The binder covered a mostly helical surface of NsrR, an HTH-type transcriptional repressor from Fusobacterium. On this surface a methionine, a leucine and a tyrosine lay among positively charged arginines and lysines.

Target sequence: MKITQESDYAIKIVLYLSKLDKGEIANAREISEAEQMSMKFALKILRRLCKVKLVESFRGIKGGYKLKKSANDISLRSVIEVIQGDLFINTSLKNVNSAKKVEADPVNSLLYSIQEEVKAKLSNTSFKDLKDASAE

Starting sequence of the 70-residue minibinder: MPRMSSSDMKEAIPLLGQQERSGTSTRRSRRALSRLRRLYGSDDDILLAIEAHAEYFEDDTVDAAYDAIA

In silico complex, binder last:
Amino acid sequence: MKITQESDYAIKIVLYLSKLDKGEIANAREISEAEQMSMKFALKILRRLCKVKLVESFRGIKGGYKLKKSANDISLRSVIEVIQGDLFINTSLKNVNSAKKVEADPVNSLLYSIQEEVKAKLSNTSFKDLKDASAE
Amino acid sequence: MPRMSSSDMKEAIPLLGQQERSGTSTRRSRRALSRLRRLYGSDDDILLAIEAHAEYFEDDTVDAAYDAIA
Repeated sequence: MKITQESDYAIKIVLYLSKLDKGEIANAREISEAEQMSMKFALKILRRLCKVKLVESFRGIKGGYKLKKSANDISLRSVIEVIQGDLFINTSLKNVNSAKKVEADPVNSLLYSIQEEVKAKLSNTSFKDLKDASAE
Repeated sequence: MPRMSSSDMKEAIPLLGQQERSGTSTRRSRRALSRLRRLYGSDDDILLAIEAHAEYFEDDTVDAAYDAIA
């Protein structure tokens, strides 16, 4: 199970935006400098996040970005999966139709259980939770 | 302060995008890039200027224009 570089950057951007006060927006320069990524990568990821309706963009010189949903309504899993797709511990668990074969194989049964525990933890972790944890 | 008019920027963006997607440069696209680099202090400033006009263009055009500013 691997979180891609694009997903990792998306997580950083969404977390940064979750820390903005109500009504605040941040431009790509502010985001890229705060999260130590190139402006080009930040702009590329922000466009993807806007396309999948997680981020809202505002035009002009004073423009920028903010979350389109409350941080409490955005799970860590949802950001990862809208960027890279479904998470799998290995290739044999990639196909939903293979779930019945997983039950017959004790190794794949264990790996499937571990995969679902990880997915559940990612689903139950919101960006509000992450924001509150980073304020310490 | 804007260093290139909104009208000139809107003309430049599709030229940069076309150059990147086609893999070939034209005299017009090379002039647009040269002008942007003369008027702006950094590639990041050019990227922000493109971003300010992104709503007027298809996503693929804007992405290609960003890639042209490497």

All structures and outcomes here were computed predictions, and real binding may differ.

The binder met the target with its third and fourth helices. From helix 3, Asp44, Leu47 and Leu48 gathered around the target's Met39, while Glu51 reached the target's Leu43 and Tyr65. From helix 4, Val62 and Tyr66 lay against the target's Arg47. Acidic side chains on both helices formed salt bridges. Each variant was built on the best design up to that point, called the parent sequence, and compared with it.

The first variant changed Asp63 to Gln in helix 4, where the aspartate had formed a salt bridge with the target's Arg47. Predicted affinity fell sharply, and the binder could no longer be placed reliably on the target. Glutamine can form hydrogen bonds but has no charge, so the loss of an acid beside this basic surface was the likely cause.

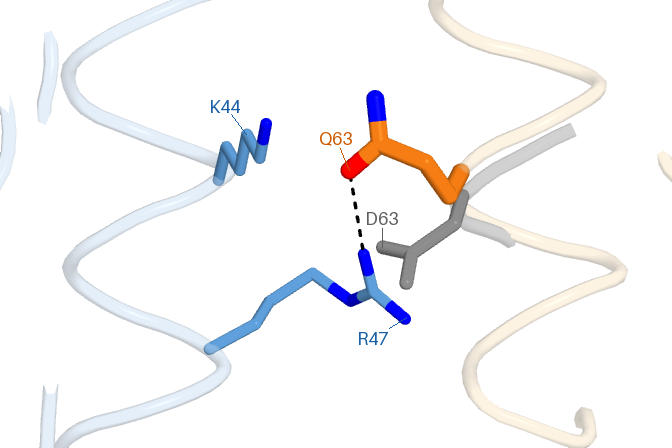
Asp63 to Gln near the target's Lys44 and Arg47, with the old side chain in gray, the new one in orange and target residues in blue. Throughout, dashed lines are the polar contacts of just the one model drawn; the discussion ignores those that don't recur across predictions.

In the same helix, Tyr66 to Trp replaced a ring that rested on the target's Leu43 and Arg47. This variant ranked better and became the parent sequence. Tryptophan kept both contacts and also reached the target's Lys44, although binder Asp63 lost its salt bridge to Arg47. The more hydrophobic ring may have better suited the leucine and the nonpolar stems of the basic side chains.

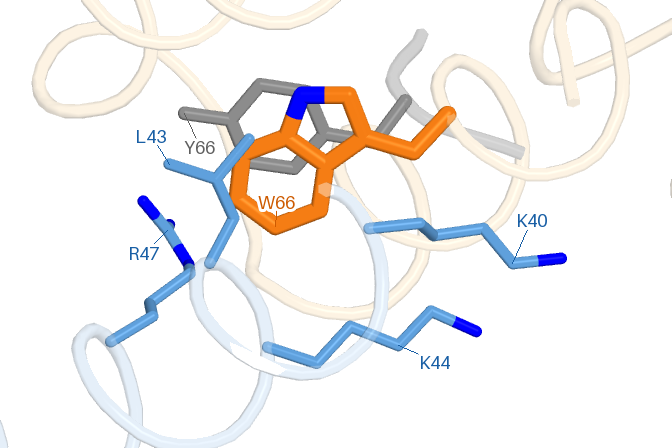
Tyr66 to Trp, with the target's Lys40, Leu43, Lys44 and Arg47.

Glu51 to Trp altered a helix 3 residue that touched the target's Leu43 and made a hydrogen bond to its Tyr65. The result was a much poorer predicted binder, with no dependable bound arrangement. The indole was probably too bulky for this site, and it could not accept a hydrogen bond as glutamate did.

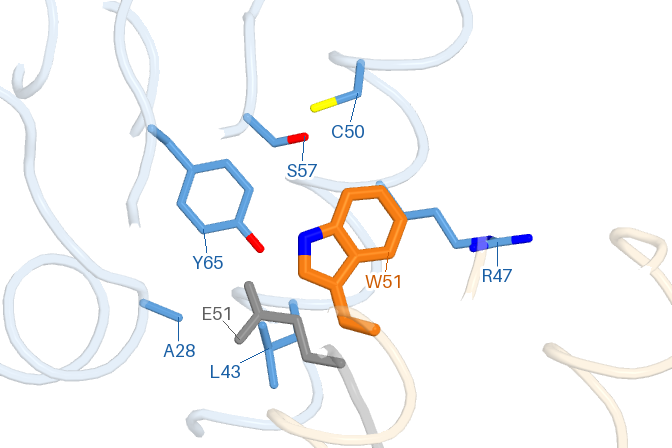
Glu51 to Trp among target residues including Ala28, Leu43, Arg47 and Tyr65.

Thr61 to Asp added an acid at a helix 4 position that had no lasting contact with the target. The variant ranked worse. Aspartate made no lasting contact either, so the interface did not explain the result, though aspartate is generally a poor fit within helices.

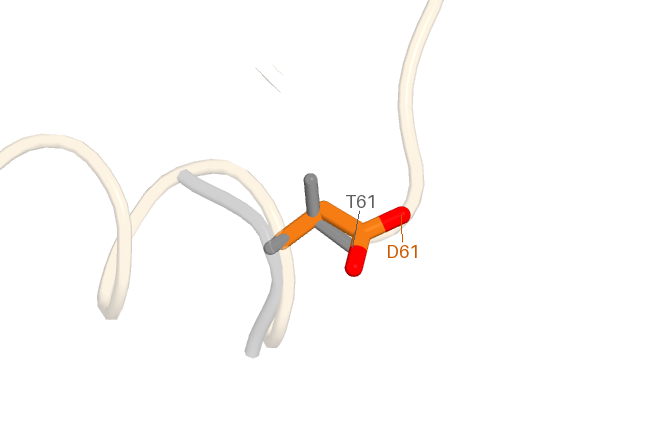
Thr61 to Asp, with no target residue close enough to be drawn.

The replacement Asp44 to Gln lengthened and neutralized a helix 3 side chain that lay against the target's Met39. It was predicted to destabilize the complex severely, and the binder's position became uncertain. With the target's Arg29 nearby, the negative charge may have mattered even without a salt bridge.

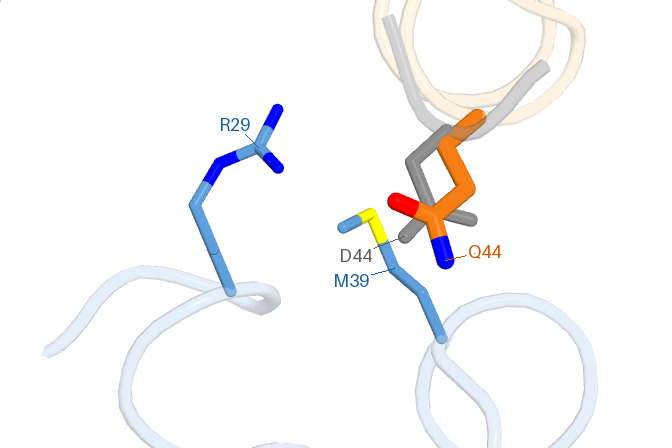
Asp44 to Gln beside Arg29 and Met39 of the target.

At the binder's C-terminus, Ala70 to Asn changed a loop residue that only grazed the target's Lys40. Predicted affinity fell. Yet asparagine sat more closely against Lys40, and binder Leu48 gained contact with the target's Arg29. These added contacts did not account for the decline.

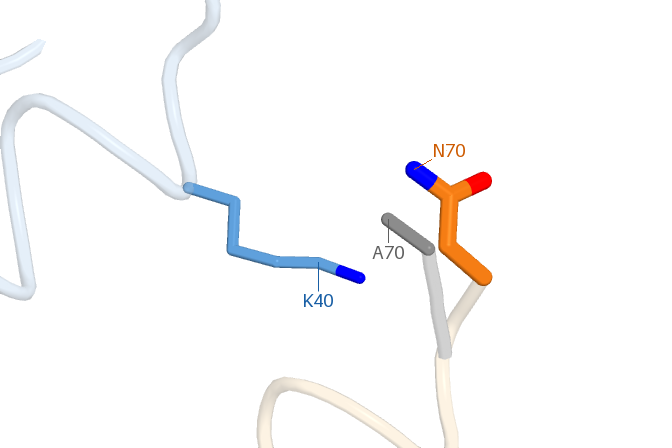
Ala70 to Asn, shown with the target's Lys40.

Glu55 to Arg reversed the charge of a helix 3 residue that lay along Arg59, in a target loop, and formed a salt bridge with it. This variant ranked far worse, and no convincing complex emerged. Two arginines facing each other presumably turned an attraction into a repulsion.

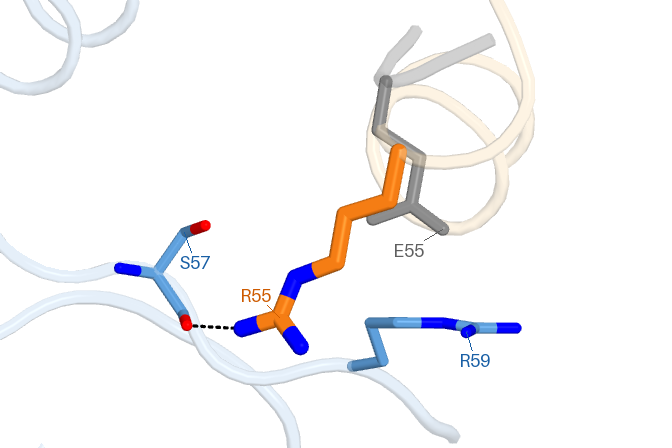
Glu55 to Arg near the target's Ser57 and Arg59.

Asp67 to Trp put an aromatic ring in helix 4, where the aspartate had formed salt bridges with the target's Lys40 and Lys44. Predicted affinity dropped steeply, leaving the binder without a well-defined placement. Tryptophan can lie against lysine side chains, but here it apparently could not make up for the lost charge pairing.

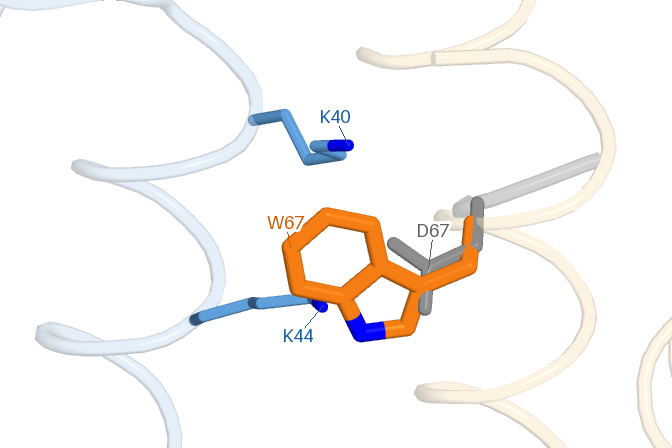
Asp67 to Trp, laid onto the parent's pose, with the target's Lys40 and Lys44.

Glu51 to Asn placed a shorter, neutral side chain at the position that touched the target's Leu43 and hydrogen-bonded to its Tyr65. The replacement was predicted to stabilize the complex and joined Trp66 in the parent sequence. Asparagine preserved both interactions. Elsewhere, binder Asp44 gained a salt bridge to the target's Arg29 and binder Leu48 reached Leu43, while binder Asp59 no longer rested on Arg47. Taken with the tryptophan result at position 51, this suggested that the site suited a compact hydrogen-bonding group and did not need a charge.

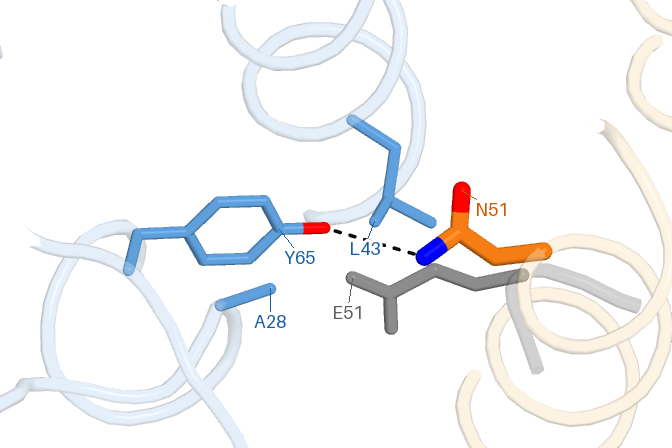
Glu51 to Asn, with Ala28, Leu43 and Tyr65 of the target.

Asp63 to Gln was then made in this new background, where the aspartate lay against the target's Lys44 and had no salt bridge to Arg47. The variant was a far poorer predicted binder and could not be positioned with any certainty. Since the replacement was costly both with and without that bridge in the parent, a broader attraction to the surrounding positive charge may have been what counted.

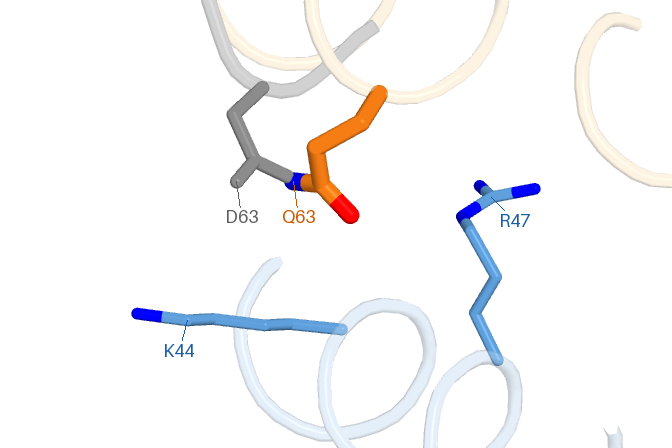
Asp63 to Gln in the later background, near the target's Lys44 and Arg47.

Next door, Val62 to Ser exchanged a branched hydrophobic group, in contact with the target's Arg47, for a small polar one. It ranked much worse, with no reliable binding geometry. An arginine has a hydrocarbon stem as well as a charged tip, and serine probably covered that stem less well than valine had.

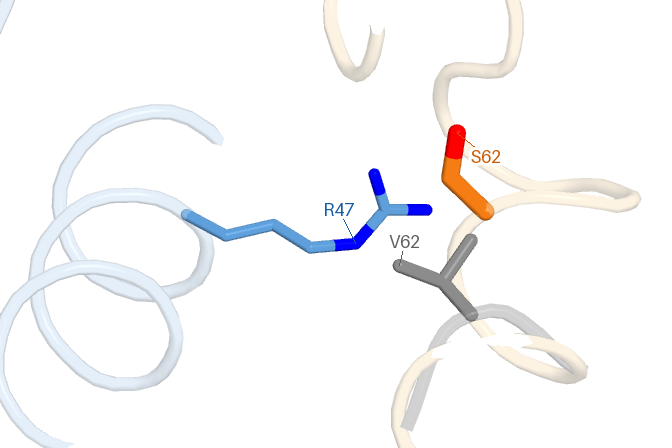
Val62 to Ser, laid onto the parent's pose, with the target's Arg47.

Ala54 to Tyr enlarged a helix 3 residue whose backbone made a hydrogen bond to the target's Arg47. A large fall in predicted affinity followed. Tyrosine lay against Arg47, but the backbone hydrogen bond disappeared, and binder Leu48 lost contact with the target's Met39. The ring may have wedged the helix away from its earlier seat.

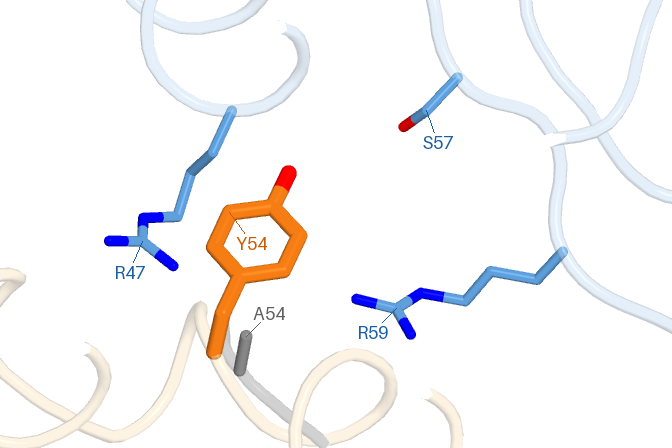
Ala54 to Tyr among the target's Arg47, Ser57 and Arg59.

Asp44 to Arg changed a residue that by now paired with the target's Arg29 as well as touching its Met39. This was predicted to destabilize the complex greatly, and no clear bound position remained. Repulsion from Arg29 was plausible, but neutral glutamine had also fared badly, which pointed to a need for the aspartate itself.

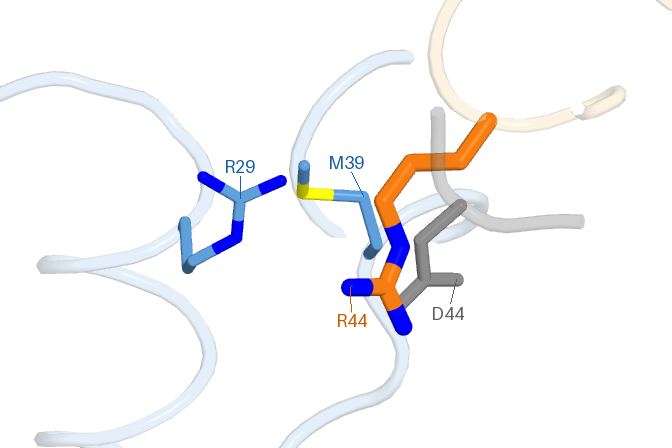
Asp44 to Arg, with the target's Arg29 and Met39.

At the neighboring position, Asp45 to Leu put a hydrophobic side chain in place of the other salt-bridge partner of the target's Arg29. The variant ranked far worse, and its placement on the target was unresolved. Leucine could not pair with the arginine, and binder Asp44 alone was seemingly not enough.

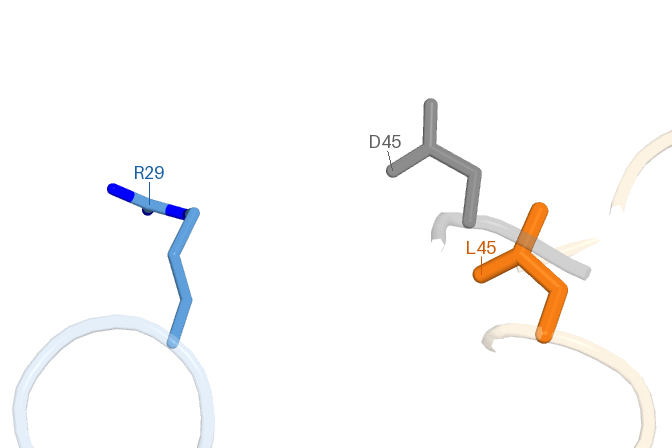
Asp45 to Leu beside the target's Arg29.

Trp66 to Met introduced a slim, flexible side chain where the ring, in the current parent sequence, contacted the target's Lys40, Leu43 and Lys44. Predicted affinity rose, and the replacement was carried forward. Methionine kept the contacts with Lys40 and Leu43, and binder Asp63 regained its salt bridge to the target's Arg47. In exchange, the backbones of binder Ala54 and Phe57 lost hydrogen bonds to Arg47, and binder Asp59 no longer leaned on the target's Lys51. Across tyrosine, tryptophan and methionine, hydrophobic contact with Leu43 was the constant, and methionine may have supplied it while leaving more room for the neighboring charges to pair.

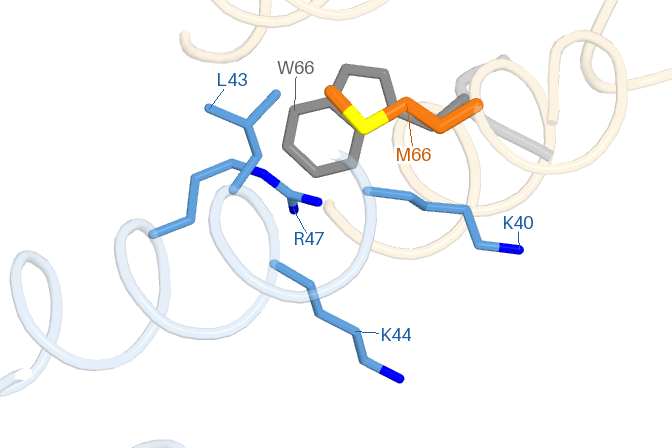
Trp66 to Met, with Lys40, Leu43, Lys44 and Arg47 of the target.

Ala70 to Gln lengthened the terminal residue, which just brushed the target's Lys40. Predicted affinity was essentially unchanged, and the parent sequence kept its alanine. Glutamine's contact with Lys40 was equally faint, so it probably added little to the interface.

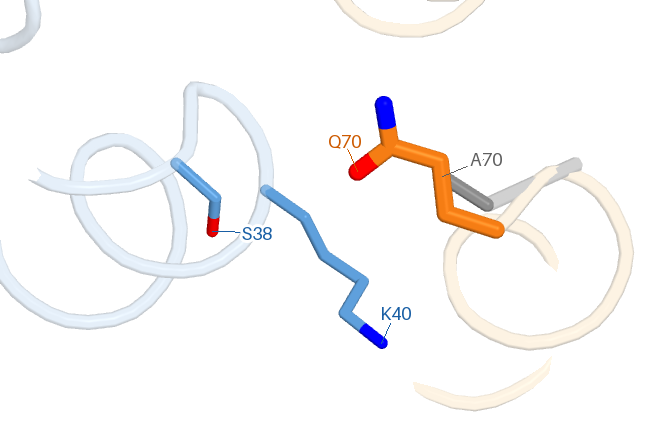
Ala70 to Gln near the target's Ser38 and Lys40.

The best design overall differed from the start by Glu51 to Asn and Tyr66 to Met, the latter reached by way of tryptophan. It ranked far better than the starting design, and its interface was predicted with confidence.

Final sequence: MPRMSSSDMKEAIPLLGQQERSGTSTRRSRRALSRLRRLYGSDDDILLAINAHAEYFEDDTVDAAMDAIA

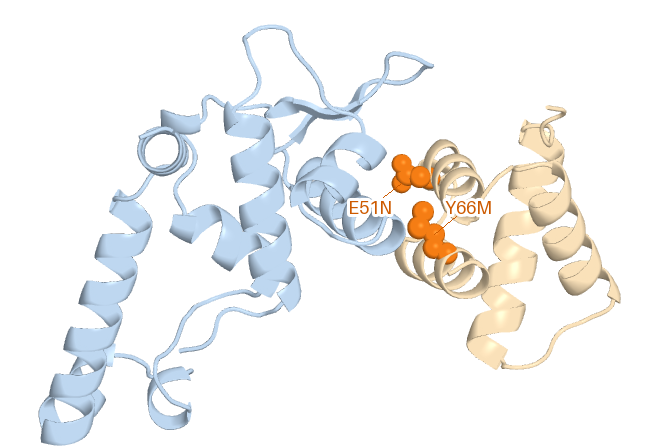
The whole final complex, with the target in pale blue, the binder in pale orange and the side chains that differ from the start as orange spheres.

Against this target, the predictions favored a hydrophobic center bordered by acids. In the center, binder Leu47, Leu48 and Met66 together covered the target's Met39, Lys40 and Leu43, though the two leucines were never varied. Position 66 did best with a flexible hydrophobic side chain, and position 62 preferred valine to serine against the target's Arg47. Position 51 favored a compact amide that made a hydrogen bond to the target's Tyr65.

Around this center, binder Asp44 and Asp45 paired with the target's Arg29, Glu55 with its Arg59, Asp59 with its Lys51, Asp63 with its Arg47 and Asp67 with its Lys40. Every replacement tried at positions 44, 45, 55, 63 and 67 greatly lowered predicted affinity, whereas an extra acid at position 61, away from the target, also ranked worse. The predictions therefore favored keeping acids where they faced basic residues, avoiding large aromatic rings at positions 51 and 54, and leaving the terminal alanine alone, since neither amide improved on it.